# Tuning a minibinder against an ArsR family regulator

The target is an ArsR family transcriptional regulator from Bacillales: MSQQQDVCEVTCIHKDKVMRLRKELDGSCSDRVSDLFKLLADQTRVTIVHALALEKELCVCDVCAVVGCSKATASHHLRLLKKWGLAKSRKEGKFVYYAMNDDAVRQLVKLTFLHEKSKEGQADQELAE

The starting design is a minibinder of 63 residues: PSPEEEMEEMMNNVRADMAEGASDEDMEIGFAEMENMIDDELDEEAARRWRRRLRRMRRRFRQ

Computed backbone of the complex, before any changes:
């Protein structure tokens, strides 16, 4: 008779680890986190977010010049970012300025770009061999 | 695109925001950005037409 069948055949899980992780993840905001990544899943929009992460604030014209998009496109993405809560805006005279609203998201965005850039350095080193 | 094509796109985006229930602050930002484009990019005749359209949109938003 197999003495291990009940532990493995019915449930192939590590009960203590699973219960600990369930507690850790209970009440997690996975849906909101998923929505954040969906918002960033646009090449133009993520480029705008990167520019905002590197500067304290940018006006719409500066975003256009940096990203190479139209004013209508820049305005659309910036308003969307504000609507989602990633950016805040202020008006000074004629200009509307946008800034990152959250330092944690700023750091997340900077980290992801640094990570992708480090992959390029690793690939270049391998090709040089 | 031409300045008026760009202006039409911007107005359509702000109109969509209004239909989705954007806040007063977000709507005022959209209106300000349209005003800037009218002042900076359009000739006087086009600017008059677009200011009239913008005023109509503002009035509808306030209702």
């Amino acid at each position: 008779m197999s003495q291990q069948q009940d532990v493995c055949e019915v449930t192939c899980i590590h009960k203590d680890k699973v219960m600990r992780l369930r507690k850790e993840l209970d009440g997690s905001c996975s849906d909101r986190v998923s929505d954040l990544f969906k918002l960033l899943a646009d090449q133009t929009r993520v480029t705008i977010v990167h520019a905002l992460a590197l500067e304290k604030e940018l006006c719409v014209c500066d975003v256009c010049a940096v990203v190479g998009c139209s004013k209508a496109t820049a305005s659309h993405h910036l308003r969307l970012l504000k609507k989602w809560g990633l950016a805040k805006s202020r008006k000074e005279g004629k200009f509307v300025y946008y800034a990152m609203n959250d330092d944690a998201v700023r750091q997340l965005v900077k980290l992801t770009f640094l990570h992708e850039k480090s992959k390029e350095g690793q690939a270049d080193q391998e090709l040089a061999e | 695109p031409s300045p008026e094509e760009e202006m039409e796109e911007m107005m359509n985006n702000v109109r969509a925001d209004m239909a989705e229930g954007a806040s007063d602050e977000d709507m005022e930002i959209g209106f300000a950005e349209m005003e800037n484009m009218i002042d900076d990019e359009l000739d006087e005749e086009a600017a008059r037409r677009w200011r009239r359209r913008l005023r109509r949109m503002r009035r509808r938003f306030r209702q």

The site centres on a helical stretch of the target carrying Lys71, Ala72, Thr73, Ser75, His76, Arg79, Lys82 and Lys83. Around it lie helical Val60, strand residues Ser89, Lys91, Val96 and Tyr98, and loop residues Ser70 and Lys94. The binder meets this positively charged surface with helices 1 and 2. All structures and outcomes here are computed rather than measured, so real binding may differ.

## 1. Glu20→Tyr

Glu20, in binder helix 1, forms a salt bridge with target Lys83. Under Glu20→Tyr, predicted affinity moves downward. The variant cannot be placed reliably on the target, but losing the charge pair is a plausible cause.

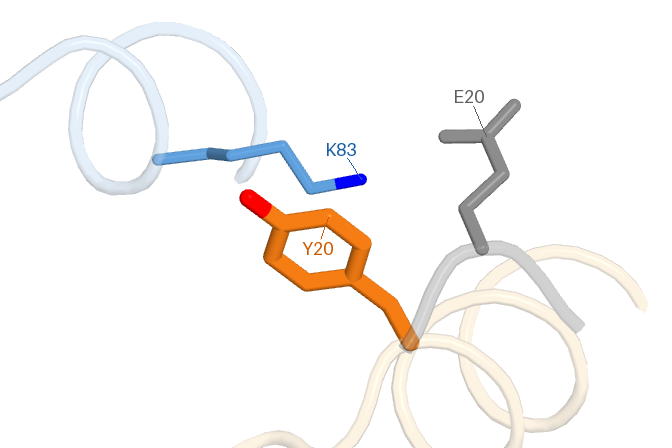
Glu20→Tyr beside target Lys83, with the old side chain gray, the new one orange and target residues blue. Throughout, dashed lines are the polar contacts of just the one model drawn; the text goes by what most predictions agree on, which may be fewer bonds.

## 2. Glu33→Arg

Glu33, in binder helix 2, rests against target Val60 and Val96, hydrogen bonds to Ser75 and Tyr98, and pairs with Arg79. Built from the starting design, the Glu33→Arg variant is predicted to be much the weaker binder. Its position is uncertain, though the reversed charge probably turns attraction to Arg79 into repulsion.

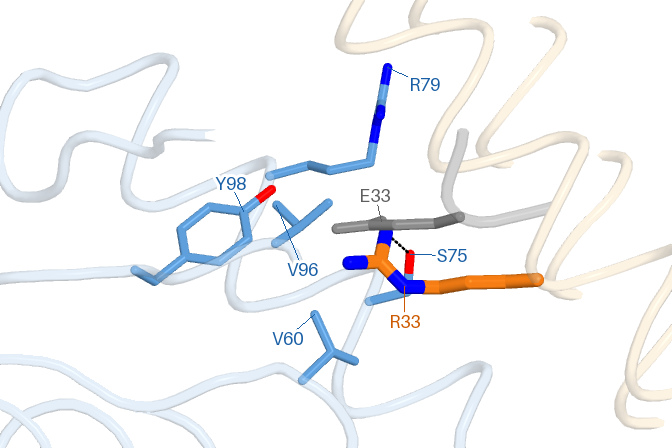
Glu33→Arg with target Val60, Ser75, Arg79, Val96 and Tyr98.

## 3. Asp39→Trp

Asp39, in binder helix 2, only grazes target Lys94. After Asp39→Trp, modelled binding deteriorates. No dependable arrangement emerges, and so slight an original contact explains little. Lost negative charge or added bulk could be responsible.

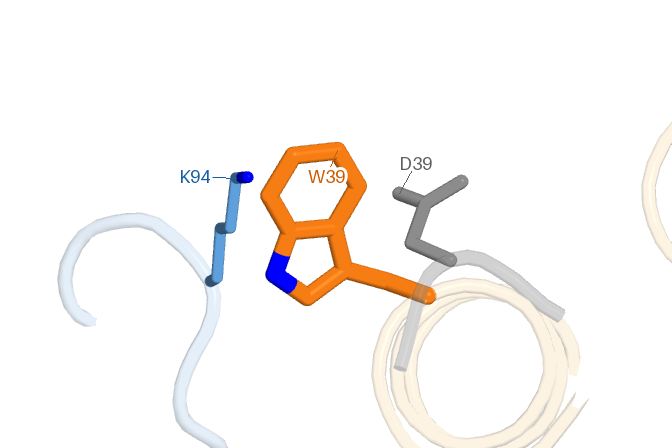
Asp39→Trp beside target Lys94.

## 4. Glu6→Trp

Glu6, in binder helix 1, touches target Ser70 and Ala72 and hydrogen bonds to the Lys71 backbone. Should the binder carry Glu6→Trp, its affinity is expected to fall sharply. The new contacts are uncertain, but a bulky indole cannot accept a hydrogen bond as a carboxylate does and may crowd the target backbone.

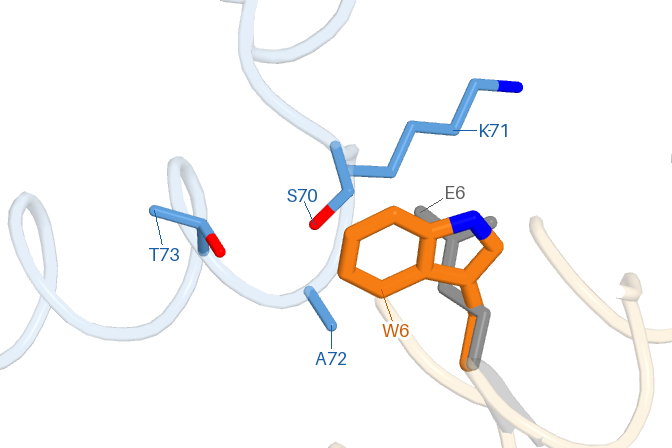
Glu6→Trp, overlaid on the earlier design's pose, with target Ser70, Lys71, Ala72 and Thr73.

## 5. Ile29→Asp and Asp39→Glu

In binder helix 2, Ile29 lies against target Val96, while Asp39 skims Lys94. The variant with Ile29→Asp and Asp39→Glu is predicted to bind less avidly than the best design so far, still the starting one. It has no trustworthy placement. Putting a charge against valine may be costly, although the two substitutions cannot be judged separately.

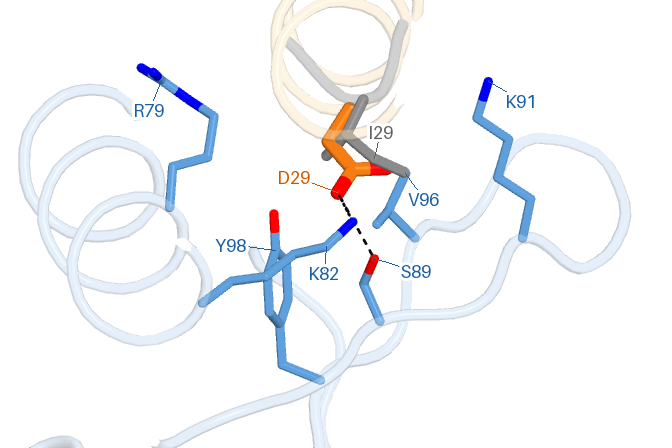
Ile29→Asp with target Arg79, Lys82, Ser89, Lys91, Val96 and Tyr98.

## 6. Glu41→Tyr

Glu41, in binder helix 2, makes a salt bridge to target Lys71. With Glu41→Tyr, computed binding holds about steady, and the substitution is not kept.

Tyr41 lies against Lys71 and hydrogen bonds to it. Binder Met37 also reaches that lysine, while binder Met10 leaves it and Glu6 loses touch with target Ala72. The new contacts seem to roughly offset those lost, suggesting that a charge is not essential here.

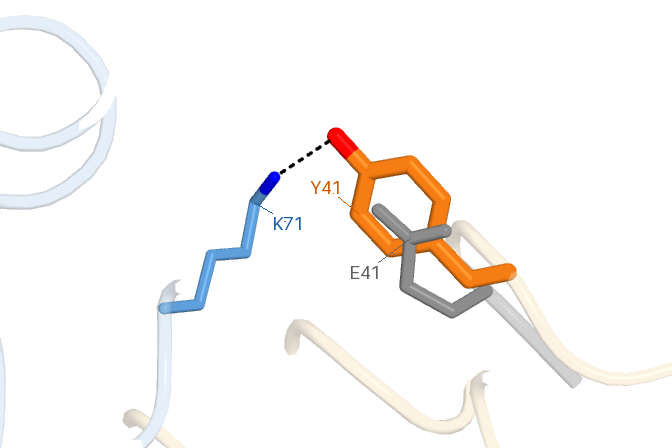
Glu41→Tyr beside target Lys71.

## 7. Glu33→Ala

Binder Glu33 links target Ser75, Tyr98 and Arg79 while touching Val60 and Val96. Under Glu33→Ala, predicted affinity moves steeply downward, and the bound arrangement is unresolved. Alanine adds neither bulk nor positive charge, so losing glutamate's interactions appears damaging in itself, which also fits the arginine result.

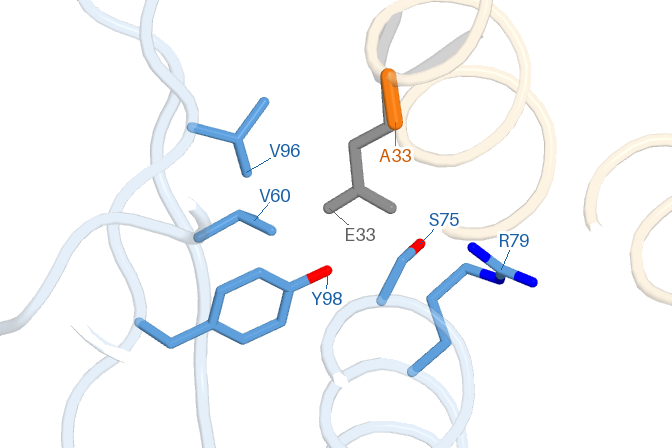
Glu33→Ala, overlaid on the earlier design's pose, with target Val60, Ser75, Arg79, Val96 and Tyr98.

## 8. Glu20→Ile

Glu20→Ile replaces the binder's salt bridge partner for target Lys83 with a branched hydrocarbon. Against the starting design, this variant is modelled as the far weaker binder, with no reliable placement. Both substitutions at this position remove the charge, and isoleucine's branching near the backbone may add a further cost in a helix.

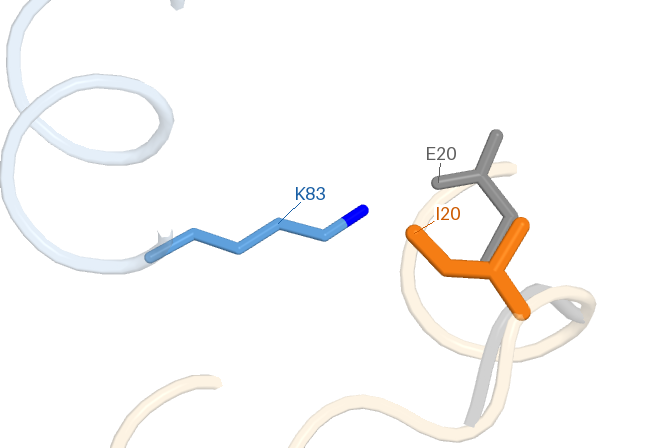
Glu20→Ile, overlaid on the earlier design's pose, beside target Lys83.

## 9. Glu41→Asp

Glu41→Asp shortens the binder acid that pairs with target Lys71. After this substitution, predicted binding improves, making this the best design so far.

Asp41 keeps the salt bridge. Binder Met37 gains contact with Lys71, Met10 shifts from that lysine to target Ser75, and Glu6 parts from target Ala72. A shorter side chain may sacrifice less flexibility in forming the charge pair. Most of the surrounding shifts also occur with tyrosine, so they are unlikely to explain the gain alone.

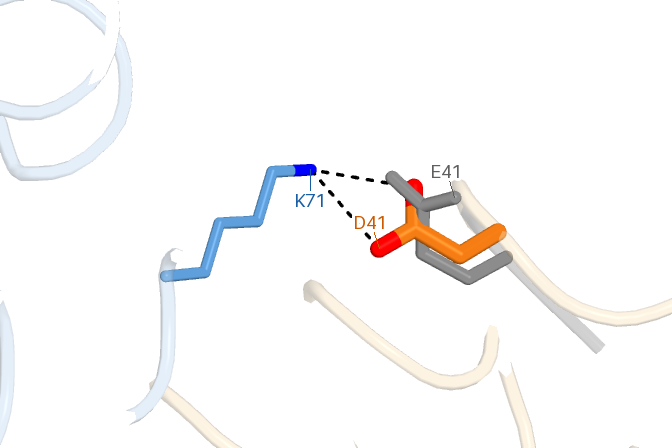
Glu41→Asp beside target Lys71.

## 10. Met10→Glu and Asp17→Glu

In binder helix 1, Met10 now touches target Ala72 and Ser75, and Asp17 pairs with Arg79. Should the binder carry Met10→Glu and Asp17→Glu, its affinity is expected to rise. Both are carried forward alongside Asp41.

Glu10 stays against Ala72, hydrogen bonds to Ser75 and forms a salt bridge with Arg79. Glu17 retains its own bridge, lies against Arg79 and target His76, and hydrogen bonds to the histidine. Binder Ile29 gains contact with target Arg79 and Lys82, while binder Ala32 and Glu33 ease away from Lys91 and Val96, respectively. A richer polar network around Arg79 probably helps, but neither substitution can be credited alone.

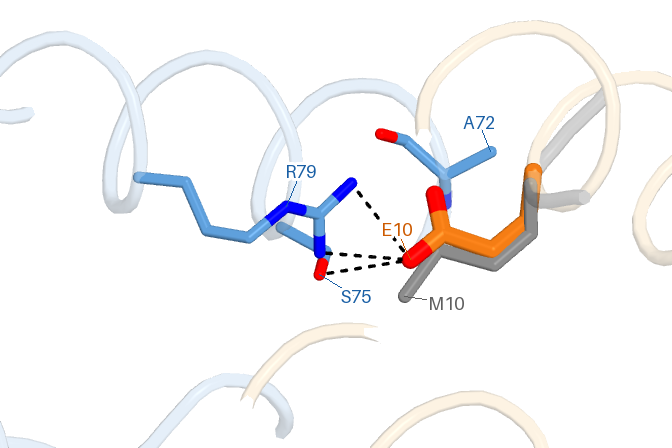
Met10→Glu with target Ala72, Ser75 and Arg79.

## 11. Ile29→Leu and Glu33→Ile

In the best design so far, binder Ile29 meets target Arg79, Lys82 and Val96, while Glu33 shows only its contact with Val60. The variant with Ile29→Leu and Glu33→Ile is predicted to bind far less avidly. Its contacts cannot be trusted. Earlier results make the loss of Glu33 the main suspect, though leucine may contribute.

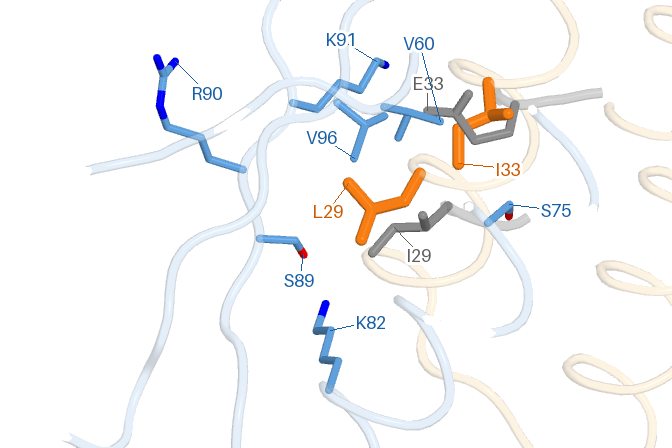
Ile29→Leu and Glu33→Ile with target Val60, Ser75, Lys82, Ser89, Arg90, Lys91 and Val96.

## 12. Glu6→Ala

Binder Glu6 touches target Ser70 and hydrogen bonds to the Lys71 backbone. With Glu6→Ala, modelled binding weakens. Ala6 merely brushes target Ala72, and the likely cost is the backbone hydrogen bond, which a methyl group cannot make.

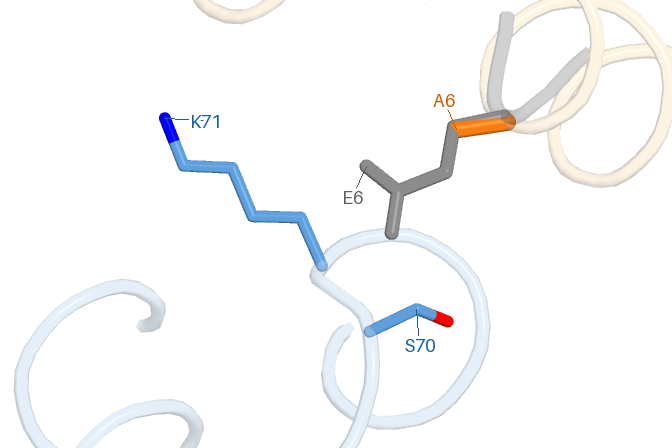
Glu6→Ala with target Ser70 and Lys71.

## 13. Glu10→Phe and Glu33→Phe

Binder Glu10 engages target Ala72, Ser75 and Arg79, and Glu33 sits against Val60. Under Glu10→Phe and Glu33→Phe, computed affinity drops a long way, and no clear binding mode emerges. Two large rings probably suit the polar patch around Ser75 and Arg79 poorly, but their separate effects are unknown.

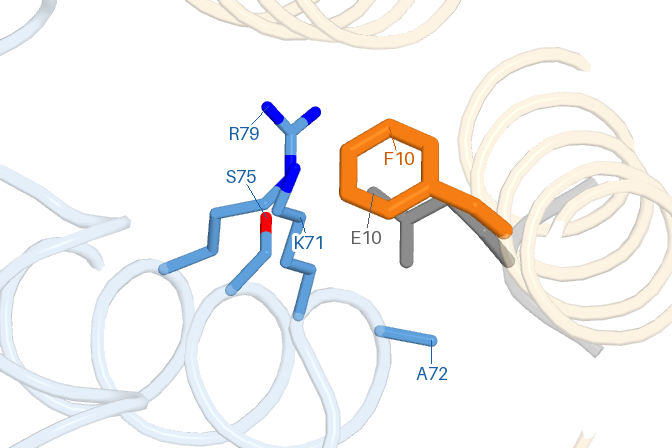
Glu10→Phe with target Lys71, Ala72, Ser75 and Arg79.

## 14. Glu6→Gln and Glu9→Arg

In binder helix 1, Glu6 meets target Ser70 and the Lys71 backbone, while Glu9 rests on Ala72. Built from the best design so far, the variant with Glu6→Gln and Glu9→Arg is predicted to be a much weaker binder. Its placement is doubtful. Together the substitutions remove two negative charges and add a positive one, plausibly reducing attraction to this basic site.

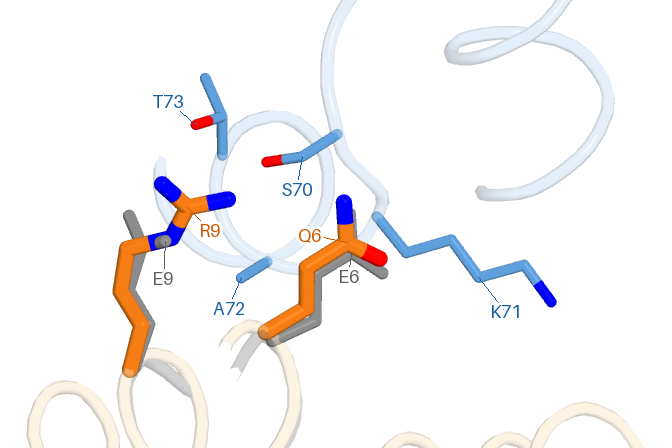
Glu6→Gln and Glu9→Arg, overlaid on the earlier design's pose, with target Ser70, Lys71, Ala72 and Thr73.

## 15. Asn13→Tyr and Glu25→Asp

Asn13, in binder helix 1, hydrogen bonds to the backbone of target Ala72 and touches His76. Glu25, in helix 2, pairs with target Lys82. After Asn13→Tyr and Glu25→Asp, predicted binding deteriorates.

Tyr13 contacts Ala72 and His76 without the hydrogen bond, Asp25 keeps the salt bridge, and binder Glu17 no longer lies against target Arg79. The lost contacts may explain the decline, although an effect of the shorter acid cannot be excluded.

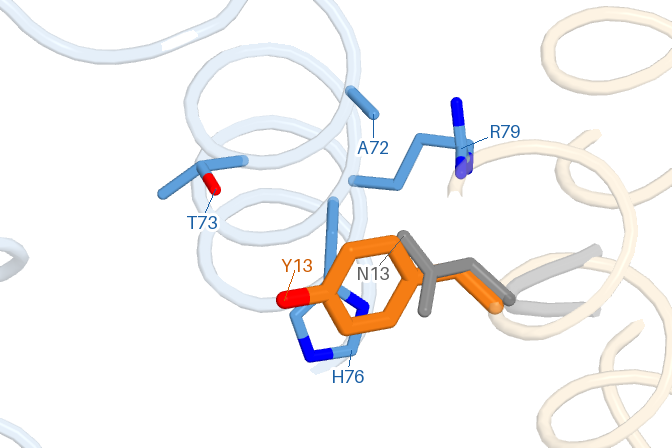
Asn13→Tyr with target Ala72, Thr73, His76 and Arg79.

## 16. Glu6→Asp

Glu6→Asp shortens the binder side chain that meets target Ser70 and the Lys71 backbone. This variant is expected to bind more avidly than the best design so far, and it takes that place.

Asp6 hydrogen bonds to the backbones of both Lys71 and Ala72, while binder Pro1 settles against Ser70. Lys71 and Ala72 begin a target helix, where exposed backbone NH groups generally welcome a negative charge. Aspartate probably caps this helix end more neatly than glutamate, a role that alanine and tryptophan cannot fill and neutral glutamine would fill less well.

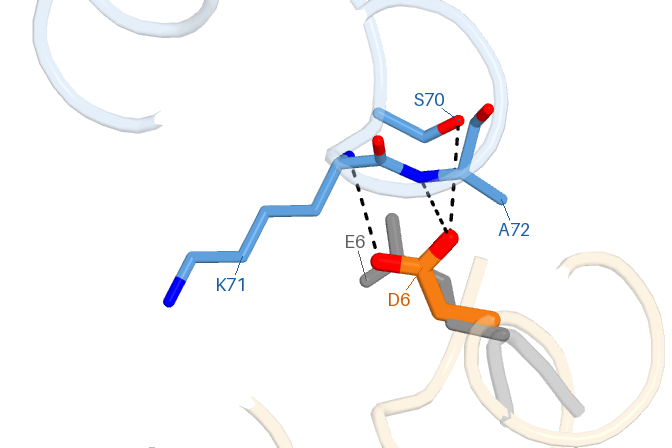
Glu6→Asp with target Ser70, Lys71 and Ala72.

## 17. Glu25→Tyr and Ala32→Trp

In binder helix 2, Glu25 pairs with target Lys82, and Ala32 scarcely reaches Lys91. With Glu25→Tyr and Ala32→Trp, predicted binding weakens greatly.

Tyr25 touches Lys82 but forms no salt bridge. Trp32 spreads over target Lys91, Lys94 and Val96 and hydrogen bonds to the Lys94 backbone. Binder Glu17 gains packing against target His76, and Glu33 regains its bonds to Ser75 and Arg79. These added contacts do not explain the result. The lost charge pair or the strain of fitting tryptophan may outweigh them.

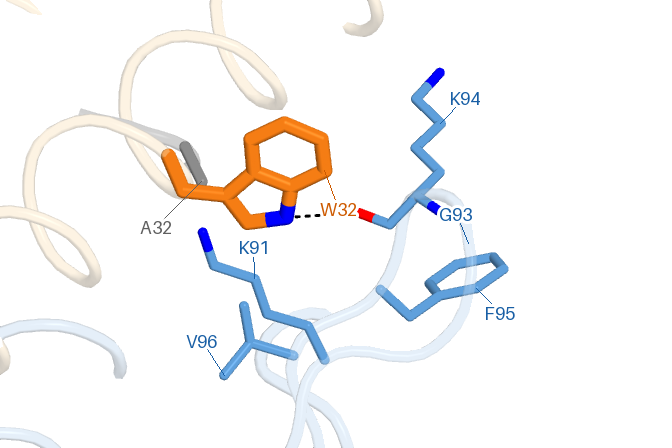
Ala32→Trp with target Lys91, Gly93, Lys94, Phe95 and Val96.

## What this target wants from a binder

The best design overall is variant 16, carrying Glu6→Asp, Met10→Glu, Asp17→Glu and Glu41→Asp: PSPEEDMEEEMNNVRAEMAEGASDEDMEIGFAEMENMIDDDLDEEAARRWRRRLRRMRRRFRQ

It is predicted to bind far better than the starting design, and its interface is modelled with confidence.

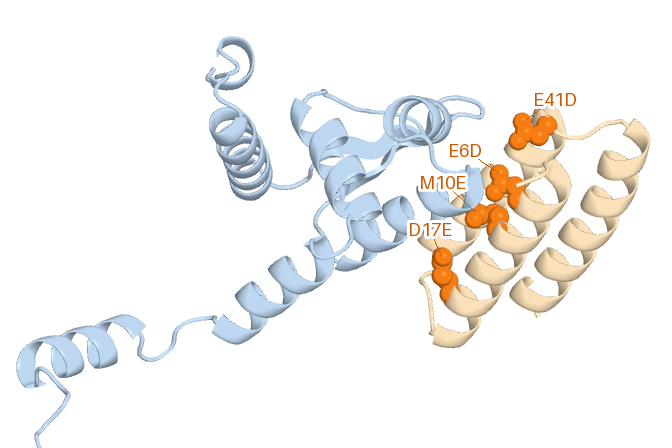
The final complex, with the target pale blue, the binder pale orange and side chains that differ from the start as orange spheres.

The predictions favor an acidic binder face with side chain lengths matched to their partners. On helix 1, that means Asp6 at the backbone of target Lys71 and Ala72, with Glu10 and Glu17 together engaging Ser75, His76 and Arg79. On helix 2, Glu25 and Asp26 pair with target Lys82, Asp40 with Lys94, and Asp41 with Lys71. Binder Ile29 and Met37 supply nonpolar packing, while Asn13 meets target His76 and Asn36 bonds to the Lys94 backbone.

The predictions also favor keeping binder Glu20 and Glu33, even though the final model shows no contact for the former and only packing against target Val60 and Val96 for the latter. They disfavor trading acids for positive or nonpolar side chains. Aromatic rings at best break even, as at position 41, and a variant with more contacts is not necessarily predicted to bind better.